Changes to a minibinder against a histidine phosphatase family protein

The target was a histidine phosphatase family protein from Actinomycetota, possibly a single domain of it.

Target sequence: MFAVTIYIVRHAKAGKRSEWHDDDNLRPLSPTGWKQAELVAERLKDLSITSLISSPATRCFQTLEPLAKLTKLSVQVDKRLLEHGDIADMLEVVQDVEDSAVLSSHGDMIPELIKTLERRGMEIKSKPDWRKASVWVVERTNRGFKSATAWPPPQVED

Starting binder: MDLDDFDYYNFYGVSEELAEAFLEFMAKIPPEKWPDYVELVEDFIEAMIKDGMSDKEIEIAWALMNIMQYAYRKYVQKKKKKKKKKKKKKQ

The predicted pose of the binder on its target:
């Protein structure tokens, strides 16, 4: 029996939608969001990360860029992690990834994924946290998804 | 608002009565503005956490936000399907 750990990150804080007048998928991280992304990278850098997989949205890609620098990995883009997507597609990703993969995705998709897995028997071991820059640590085995734990977003000093 | 028959009340963990009242409120808001309201609700939840509100209170707030996000996702998906049909007709 072998276990797979998957880290699922909600993109960090992005710029205000009211001030963005282009394709929403291009809306970048805010300055606070970049600080969050750097702190998330510090949390994850020493966990033997094997791959970095992002939604096509710029804010998801940027959330993984500090970690990519620290691990010397490239960020791969996978449209199955996109906002407003089909949960079946995201389920395929979490079923297929190797141990210690890091995924970045969106606030409408991550809760549906976690609750779908919970209804299929996965144990939730912590208070849920759905905030930007939170990290869900999901354990998968050859018998299915075993457990998930939420790490709160890092605190950014103002 | 016309959502699918998905049992999102039970899925997100709120009473049917509370979820229906919330969705009736959302129906008065144009869908293109819903992402702005989601951002305001997220800020409100962060304030609730900072002020030390109970886990139960915060869980209810998250559940309502998750329902809002589900509804918006369904709206966007329907909009994308209409775009694909229009594009294929023009080809």
């Amino acid at each position: 029996m072998f276990a797979v750990t998957i880290y699922i990150v909600r993109h960090a804080k992005a710029g205000k939608r009211s001030e963005w007048h282009d394709d929403d998928n291009l809306r970048p991280l805010s300055p606070t969001g970049w600080k969050q992304a750097e702190l998330v990278a510090e949390r994850l850098k020493d966990l033997s990360i094997t791959s970095l997989i992002s939604s096509p949205a710029t804010r998801c890609f940027q959330t993984l860029e500090p970690l990519a620098k620290l691990t010397k990995l490239s960020v791969q883009v996978d449209k199955r992690l996109l906002e407003h997507g089909d949960i079946a597609d995201m389920l395929e990703v979490v079923q297929d990834v190797e141990d210690s993969a890091v995924l970045s995705s969106h606030g409408d998709m991550i809760p549906e994924l976690i609750k779908t897995l919970e209804r299929r028997g996965m144990e939730i071991k912590s208070k849920p946290d759905w905030r930007k820059a939170s990290v869900w640590v999901v354990e998968r085995t050859n018998r299915g998804f075993k457990s998930a734990t939420a790490w709160p977003p890092p605190q950014v000093e103002d | 608002m016309d959502l699918d028959d998905f049992d999102y009340y039970n899925f997100y963990g709120v009473s049917e009565e509370l979820a229906e009242a919330f969705l009736e409120f959302m129906a008065k808001i144009p869908p293109e503005k819903w992402p702005d309201y989601v951002e305001l609700v997220e800020d409100f939840i962060e304030a609730m956490i900072k002020d030390g509100m109970s886990d139960k209170e915060i869980e209810i707030a998250w559940a309502l936000m998750n329902i809002m996000q589900y509804a918006y996702r369904k709206y966007v998906q329907k909009k994308k399907k209409k775009k694909k049909k229009k594009k294929k007709k023009k080809q």

Every structure and outcome here came from a computational prediction, and none was measured in a lab.

The first mutant changed the binder at Phe11→Tyr, Asp55→Tyr and Gln69→Tyr. Phe11 had rested on the target's Glu112, Lys115, Thr116 and Arg119, Asp55 had paired with Lys127, and Gln69 had touched Asp108 and hydrogen-bonded to the Gly107 backbone. Should the binder carry these changes, the prediction ran, its affinity would hold steady. Tyr11 kept only Lys115 and Arg119, Tyr55 lay against Lys127 and Pro128, and Tyr69 hydrogen-bonded to Arg10. Gains and losses may have cancelled, and the starting design remained the current lead.

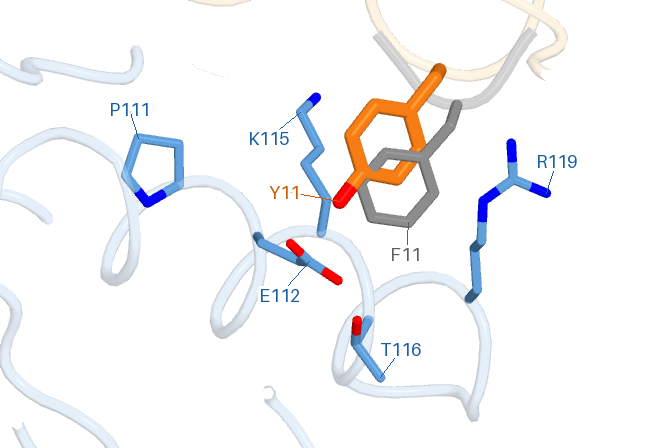
Phe11→Tyr near target Glu112, Lys115, Thr116 and Arg119, with the old side chain gray, the new one orange and target residues blue. Dashes in these pictures mark polar contacts in a single prediction; only those that persist from model to model count as bonds in the text.

Next came Pro35→Ile, Gln69→Ser and Val76→Leu. Pro35 had sat against target Arg17, Gln69 against Gly107 and Asp108, and Val76 against His84. Relative to the current lead, predicted affinity was neither raised nor lowered. Ile35 and Leu76 kept their partners, but Ser69 lost the bond to Gly107, and binder Gln77 lost its bonds to the target backbone. A new salt bridge from binder Arg73 to target Asp108 may have compensated.

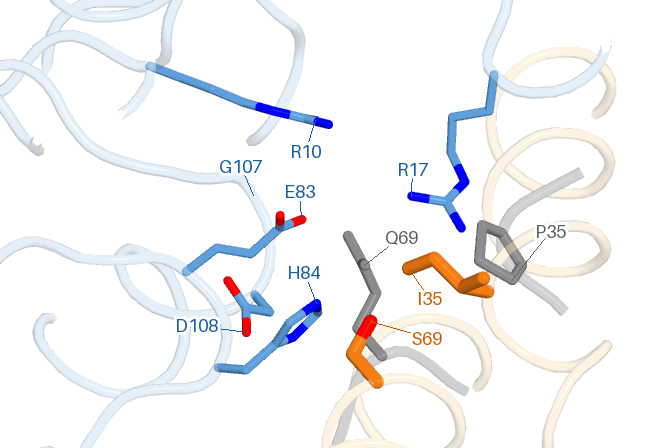
Gln69→Ser and Pro35→Ile, with target Arg17, Gly107 and Asp108.

The third mutant combined Glu39→Leu, Asn66→Arg and Arg73→Leu. Glu39 had touched target Arg17 and Asn66 Pro111, while Arg73 had lain on His84, bonded to the Asp108 backbone and formed a salt bridge with Glu112. With these changes, the modelled binder gripped the target far worse. It could not be placed reliably on the target. Leucine cannot supply the polar bonds of Arg73, a plausible cause, though either other change could have contributed.

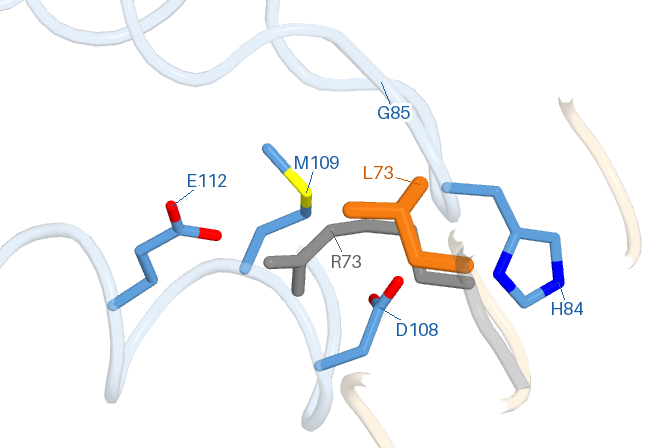
Arg73→Leu laid onto the earlier design's pose, near target His84, Asp108 and Glu112.

Phe11→Thr, Glu39→Thr and Asp55→Glu altered the residues facing the target's Glu112 to Arg119 stretch, Arg17 and Lys127, respectively. Honestly, this mutant looked like a step backward in the prediction. Thr11 only grazed Lys115 and Arg119, Thr39 hydrogen-bonded to Arg17, and Glu55 kept its salt bridge, while binder Glu46 lost its pairing with target Lys13. Threonine was probably too small to replace the ring at 11, and the missing charge at 39 may also have mattered.

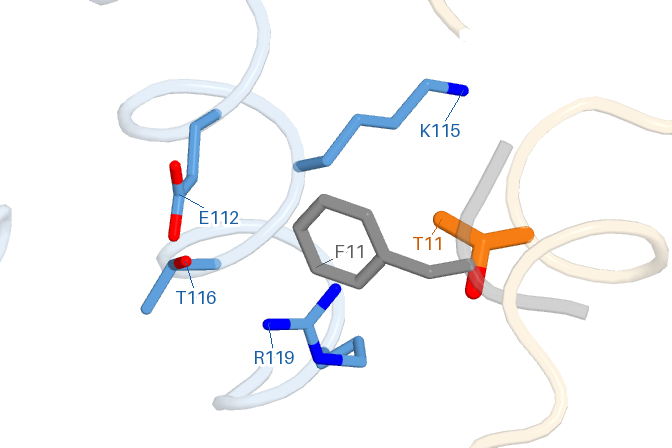
Phe11→Thr, with target Glu112, Lys115, Thr116 and Arg119.

The fifth mutant carried Glu46→Asp and Val76→Phe. Glu46 had paired with target Lys13 and leaned on Arg131, and Val76 had touched His84. Should the binder take both, its affinity was expected to stay level. Asp46 paired with Arg131 instead, and Phe76 stayed on His84. Trading one basic partner for another apparently cost little.

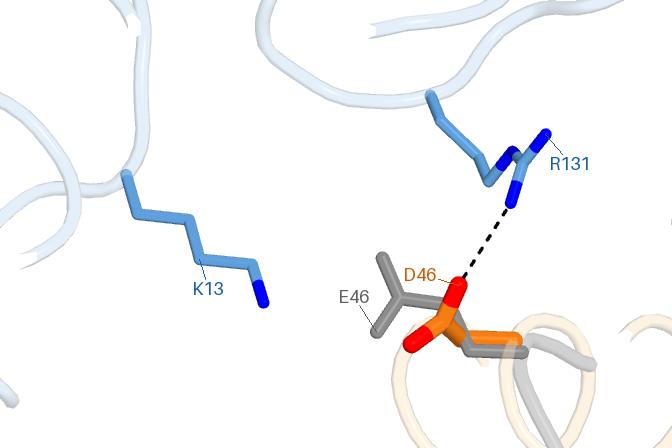
Glu46→Asp, with target Lys13 and Arg131.

Consider Phe11→Trp and Gln69→Lys, replacing the ring on the target's Lys115 helix and the amide beside its Gly107 and Asp108. Computed affinity was essentially unchanged from the current lead. Trp11 rested on Lys115 and Glu118. Lys69 preserved the bond to Gly107 but brought a positive charge close to Arg10. Position 11 seemed to accept any of the aromatic rings tried.

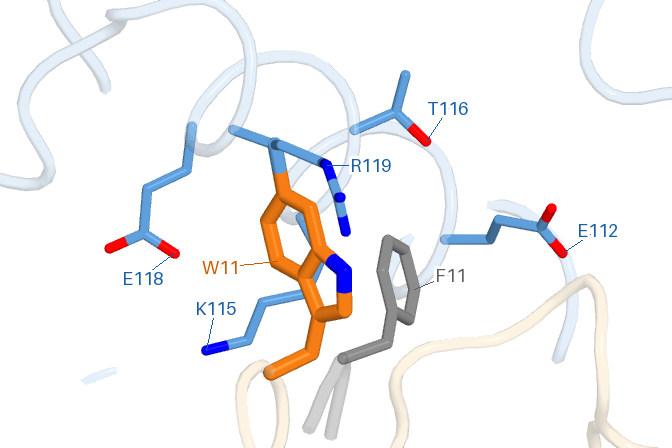
Phe11→Trp, with target Lys115, Glu118 and Arg119.

The seventh mutant paired Glu39→Met with Tyr72→Phe, whose original side chains had touched target Arg17 and His84, respectively. With these, the binder was predicted to grip worse. Both contacts survived, so they did not explain the decline. Removing an acid from a basic neighbourhood was one possible cause, and losing the tyrosine hydroxyl another.

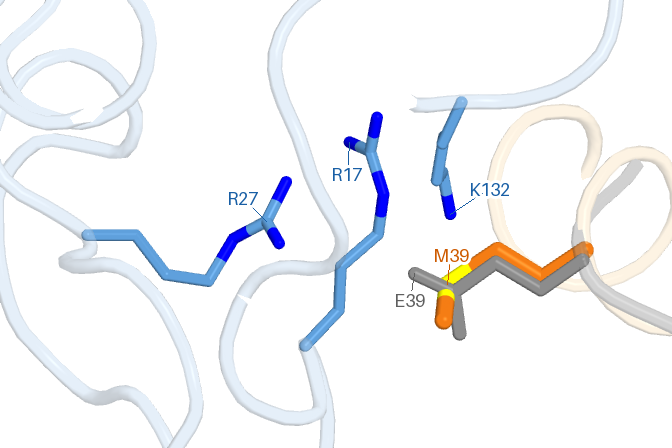
Glu39→Met, with target Arg17, Arg27 and Lys132.

Asp36→Glu and Glu46→Tyr replaced the salt-bridge partners of target Arg17 and Lys13. Honestly, the modelled mutant looked like a wash. Both bridges went: Glu36 touched Ser18, and Tyr46 lay on Arg131 and bonded to the Lys132 backbone. New contacts, including a bridge from binder Arg73 to target Asp108, may have made up the difference. None of the changes so far was carried forward.

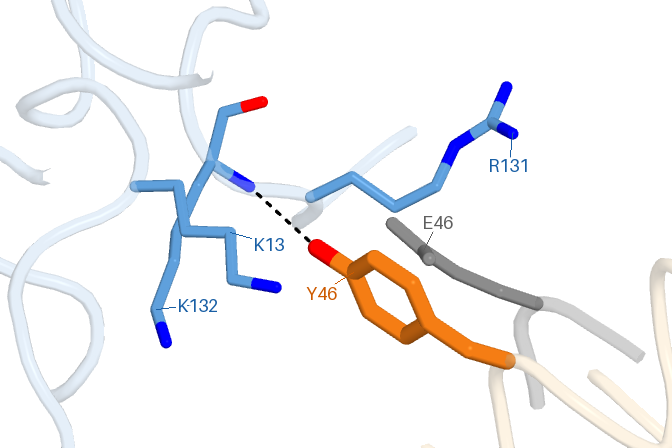
Glu46→Tyr, with target Lys13, Arg131 and Lys132.

The ninth mutant brought together Tyr9→Gln, Glu39→Asp and Arg73→Lys. Tyr9 had no lasting target contact, Glu39 had touched Arg17, and Arg73 had engaged His84, Asp108 and Glu112. Should the binder carry all three, its affinity was predicted to rise. Gln9 stayed clear of the target, but Asp39 formed salt bridges with Arg17 and Lys132. Lys73 kept His84 and Glu112 and moved its backbone bond to Gly85, while binder Glu46 switched its bridge from target Lys13 to Arg131. The shorter acid probably fitted the basic patch better, although no change was tested alone. This mutant became the current lead.

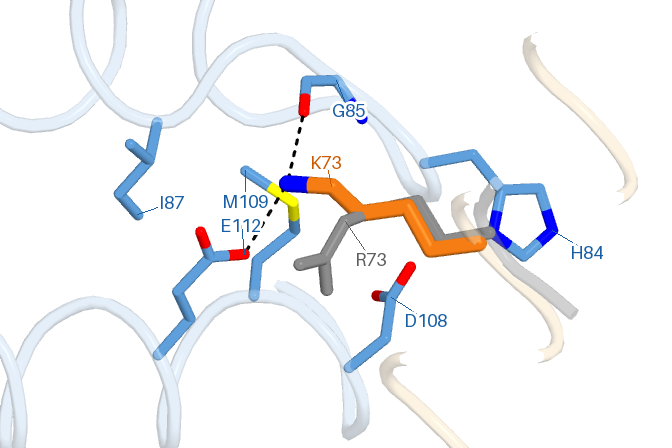
Arg73→Lys, with target His84, Gly85, Asp108 and Glu112.

Consider next Glu59→Asp and Tyr70→Val. In the current lead, Glu59 rested on target Pro128 and Tyr70 on Glu112. Predicted affinity was sharply lowered. Asp59 only brushed Lys127, Val70 lost steady contact, and binder Asp39 and Glu42 each gave up a bond to target Lys132. The smaller side chains may have loosened the seating of the whole interface.

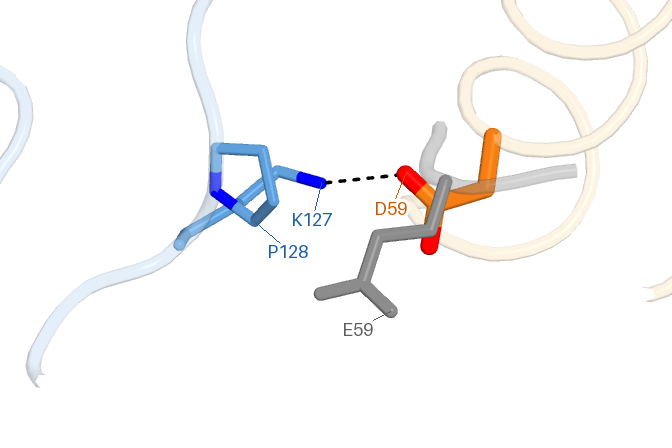
Glu59→Asp, with target Lys127 and Pro128.

Met65→Ile and Lys73→Glu followed. Met65 had just reached target Trp130, and Lys73 had engaged His84, Gly85 and Glu112. With this pair, the modelled grip was far worse. No dependable binding position emerged. An acid facing the target's Asp108 and Glu112 would probably be repelled, though a β-branched isoleucine might also have strained the binder's helix.

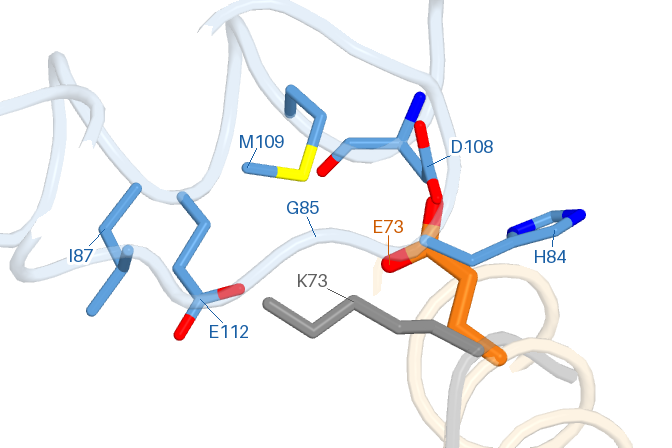
Lys73→Glu laid onto the earlier design's pose, near target His84, Asp108 and Glu112.

The twelfth mutant made Asp39→Trp and Ile49→Asp. Asp39 had bridged target Arg17 and Lys132, and Ile49 had leaned on Arg131. Honestly, the prediction looked like a long step backward. Trp39 touched Lys16 instead, Asp49 found no steady partner, and binder Glu46 lost its bridge to target Arg131. The mutant likely suffered from losing both a well-placed charge and a nonpolar support for the arginine.

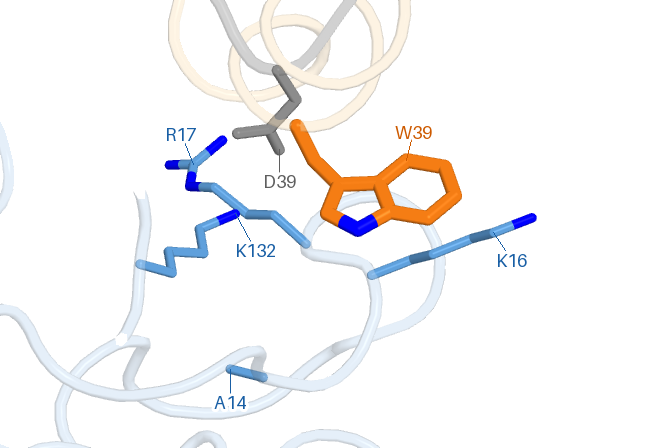
Asp39→Trp, with target Lys16, Arg17 and Lys132.

Glu46→Lys and Lys73→Ser replaced the charged partners of target Arg131 and Glu112. Should the binder carry both, its affinity was expected to fall steeply. Lys46 held no lasting contact, and Ser73 hydrogen-bonded to His84 and Asp108 but left Glu112 unpaired. Since neutral tyrosine had been tolerated at 46, any harm there probably came from putting a positive charge among basic residues.

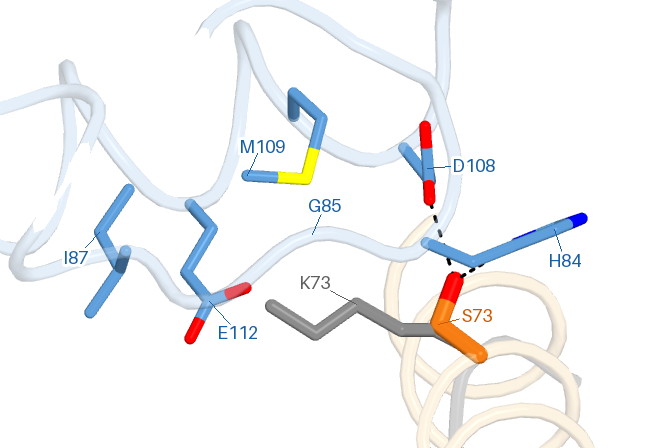
Lys73→Ser, with target His84, Asp108 and Glu112.

Consider Glu59→Ser and Tyr70→Phe, at the positions touching target Pro128 and Glu112. Modelled affinity stayed about level with the current lead, which was kept. Ser59 lost contact, while Phe70 remained on Glu112. Glu59's contact and Tyr70's hydroxyl thus seemed dispensable, suggesting that the earlier Asp59 and Val70 mutant had mainly missed the ring at 70.

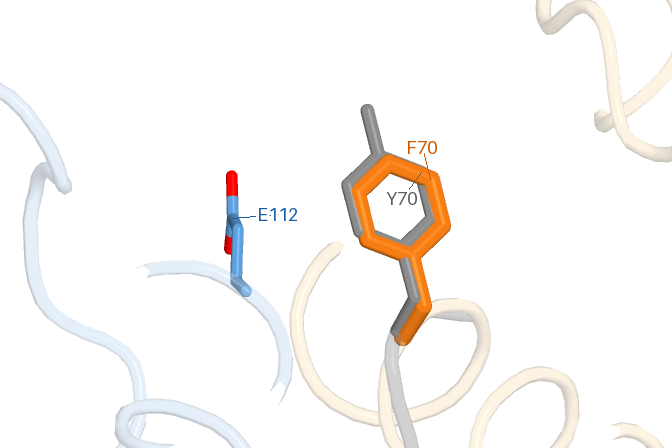
Tyr70→Phe, with target Glu112.

The fifteenth mutant combined Pro35→Trp, Glu46→Asp and Lys73→Tyr. The old residues had met target Arg17, Arg131 and the site around His84 and Glu112, respectively. With these changes, the binder's computed grip was far worse. Its placement was too uncertain to read contacts from. Asp46 had been tolerated before, so suspicion fell on the lost charge at 73 or the bulk at 35.

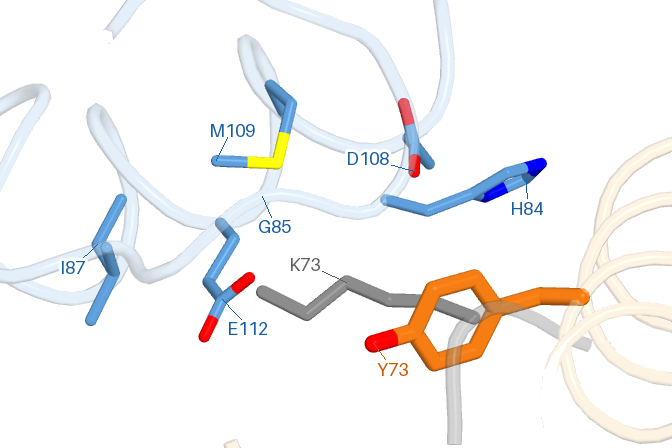
Lys73→Tyr, with target His84, Gly85 and Glu112.

Then came Lys56→Glu and Trp62→Phe. Lys56 had no steady target contact, and Trp62 had lain on the target's Trp130 and Arg131. Honestly, this mutant looked like an improvement in the prediction. Phe62 kept both partners and added Asp129, binder Asn66 reached target Trp130, and binder Glu46 regained its bridge to target Lys13. The smaller ring may have let the helix settle closer to this loop. Glu56 touched nothing steadily, but its charge could have helped at a distance. Both changes entered the current lead.

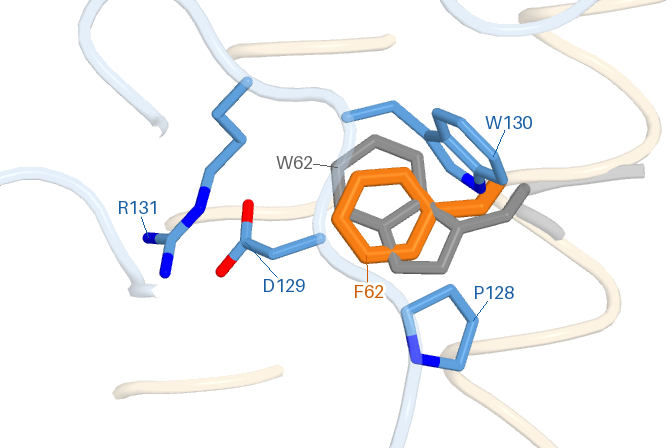
Trp62→Phe, with target Asp129, Trp130 and Arg131.

Another mutant carried Asp36→Gln, Phe62→Val and Lys73→Tyr. Asp36 had paired with target Arg17, Phe62 had covered Asp129 to Arg131, and Lys73 had engaged His84, Gly85, Met109 and Glu112. Should the binder take these changes, its predicted affinity would drop sharply. The binder shifted on the target: Gln36 touched Ser18, Val62 lost contact, Tyr73 kept only His84, and binder Phe11 left target Lys115 and Arg119. Losing charge pairs and an aromatic anchor together probably unseated it.

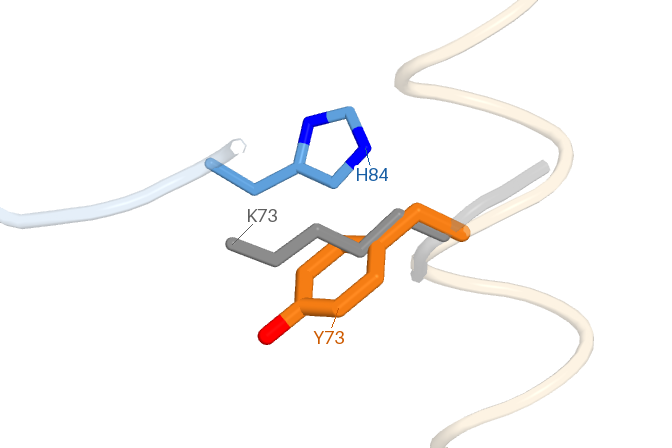
Lys73→Tyr near target His84, with the old binder laid onto the new pose.

The best design overall was the sixteenth mutant, which differed from the start by Tyr9→Gln, Glu39→Asp, Lys56→Glu, Trp62→Phe and Arg73→Lys. It had a confidently modelled interface and was predicted to bind better than the starting design.

Final binder: MDLDDFDYQNFYGVSEELAEAFLEFMAKIPPEKWPDYVDLVEDFIEAMIKDGMSDEEIEIAFALMNIMQYAYKKYVQKKKKKKKKKKKKKQ

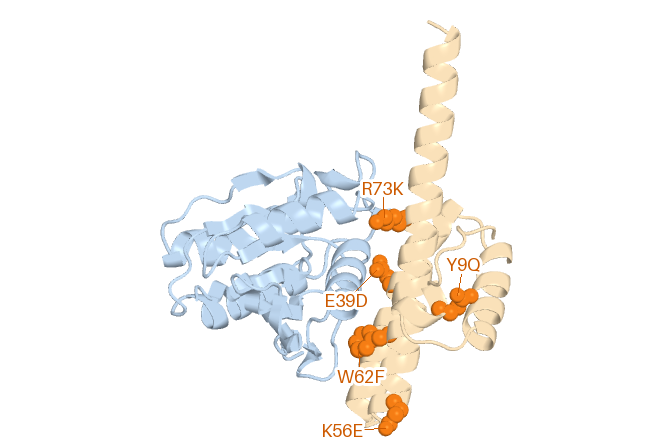
The whole final complex, with the target pale blue, the binder pale orange and the side chains that differ from the start as orange spheres.

The predictions favored a binder that matched the target's charges, though changes always came in groups and single assignments remained inferences. The target's basic patch of Arg10, Lys13, Arg17, Arg131 and Lys132 was met by acids at binder positions 36, 39, 42 and 46, with aspartate favored at 39 and nonpolar Ile49 alongside. The site around target His84 and Glu112 called for a positive residue at 73, and every mutant lacking one fared far worse. Aromatic rings were favored at 11 against target Lys115, at 70 against Glu112, and at 62 against Trp130 and Arg131, where the best design had phenylalanine. Positions 55, 69 and 76 allowed more variety. The predictions argued against a neutral residue at 39, an acid at 49, a positive charge at 46, a neutral or acidic residue at 73, and small side chains in place of those rings.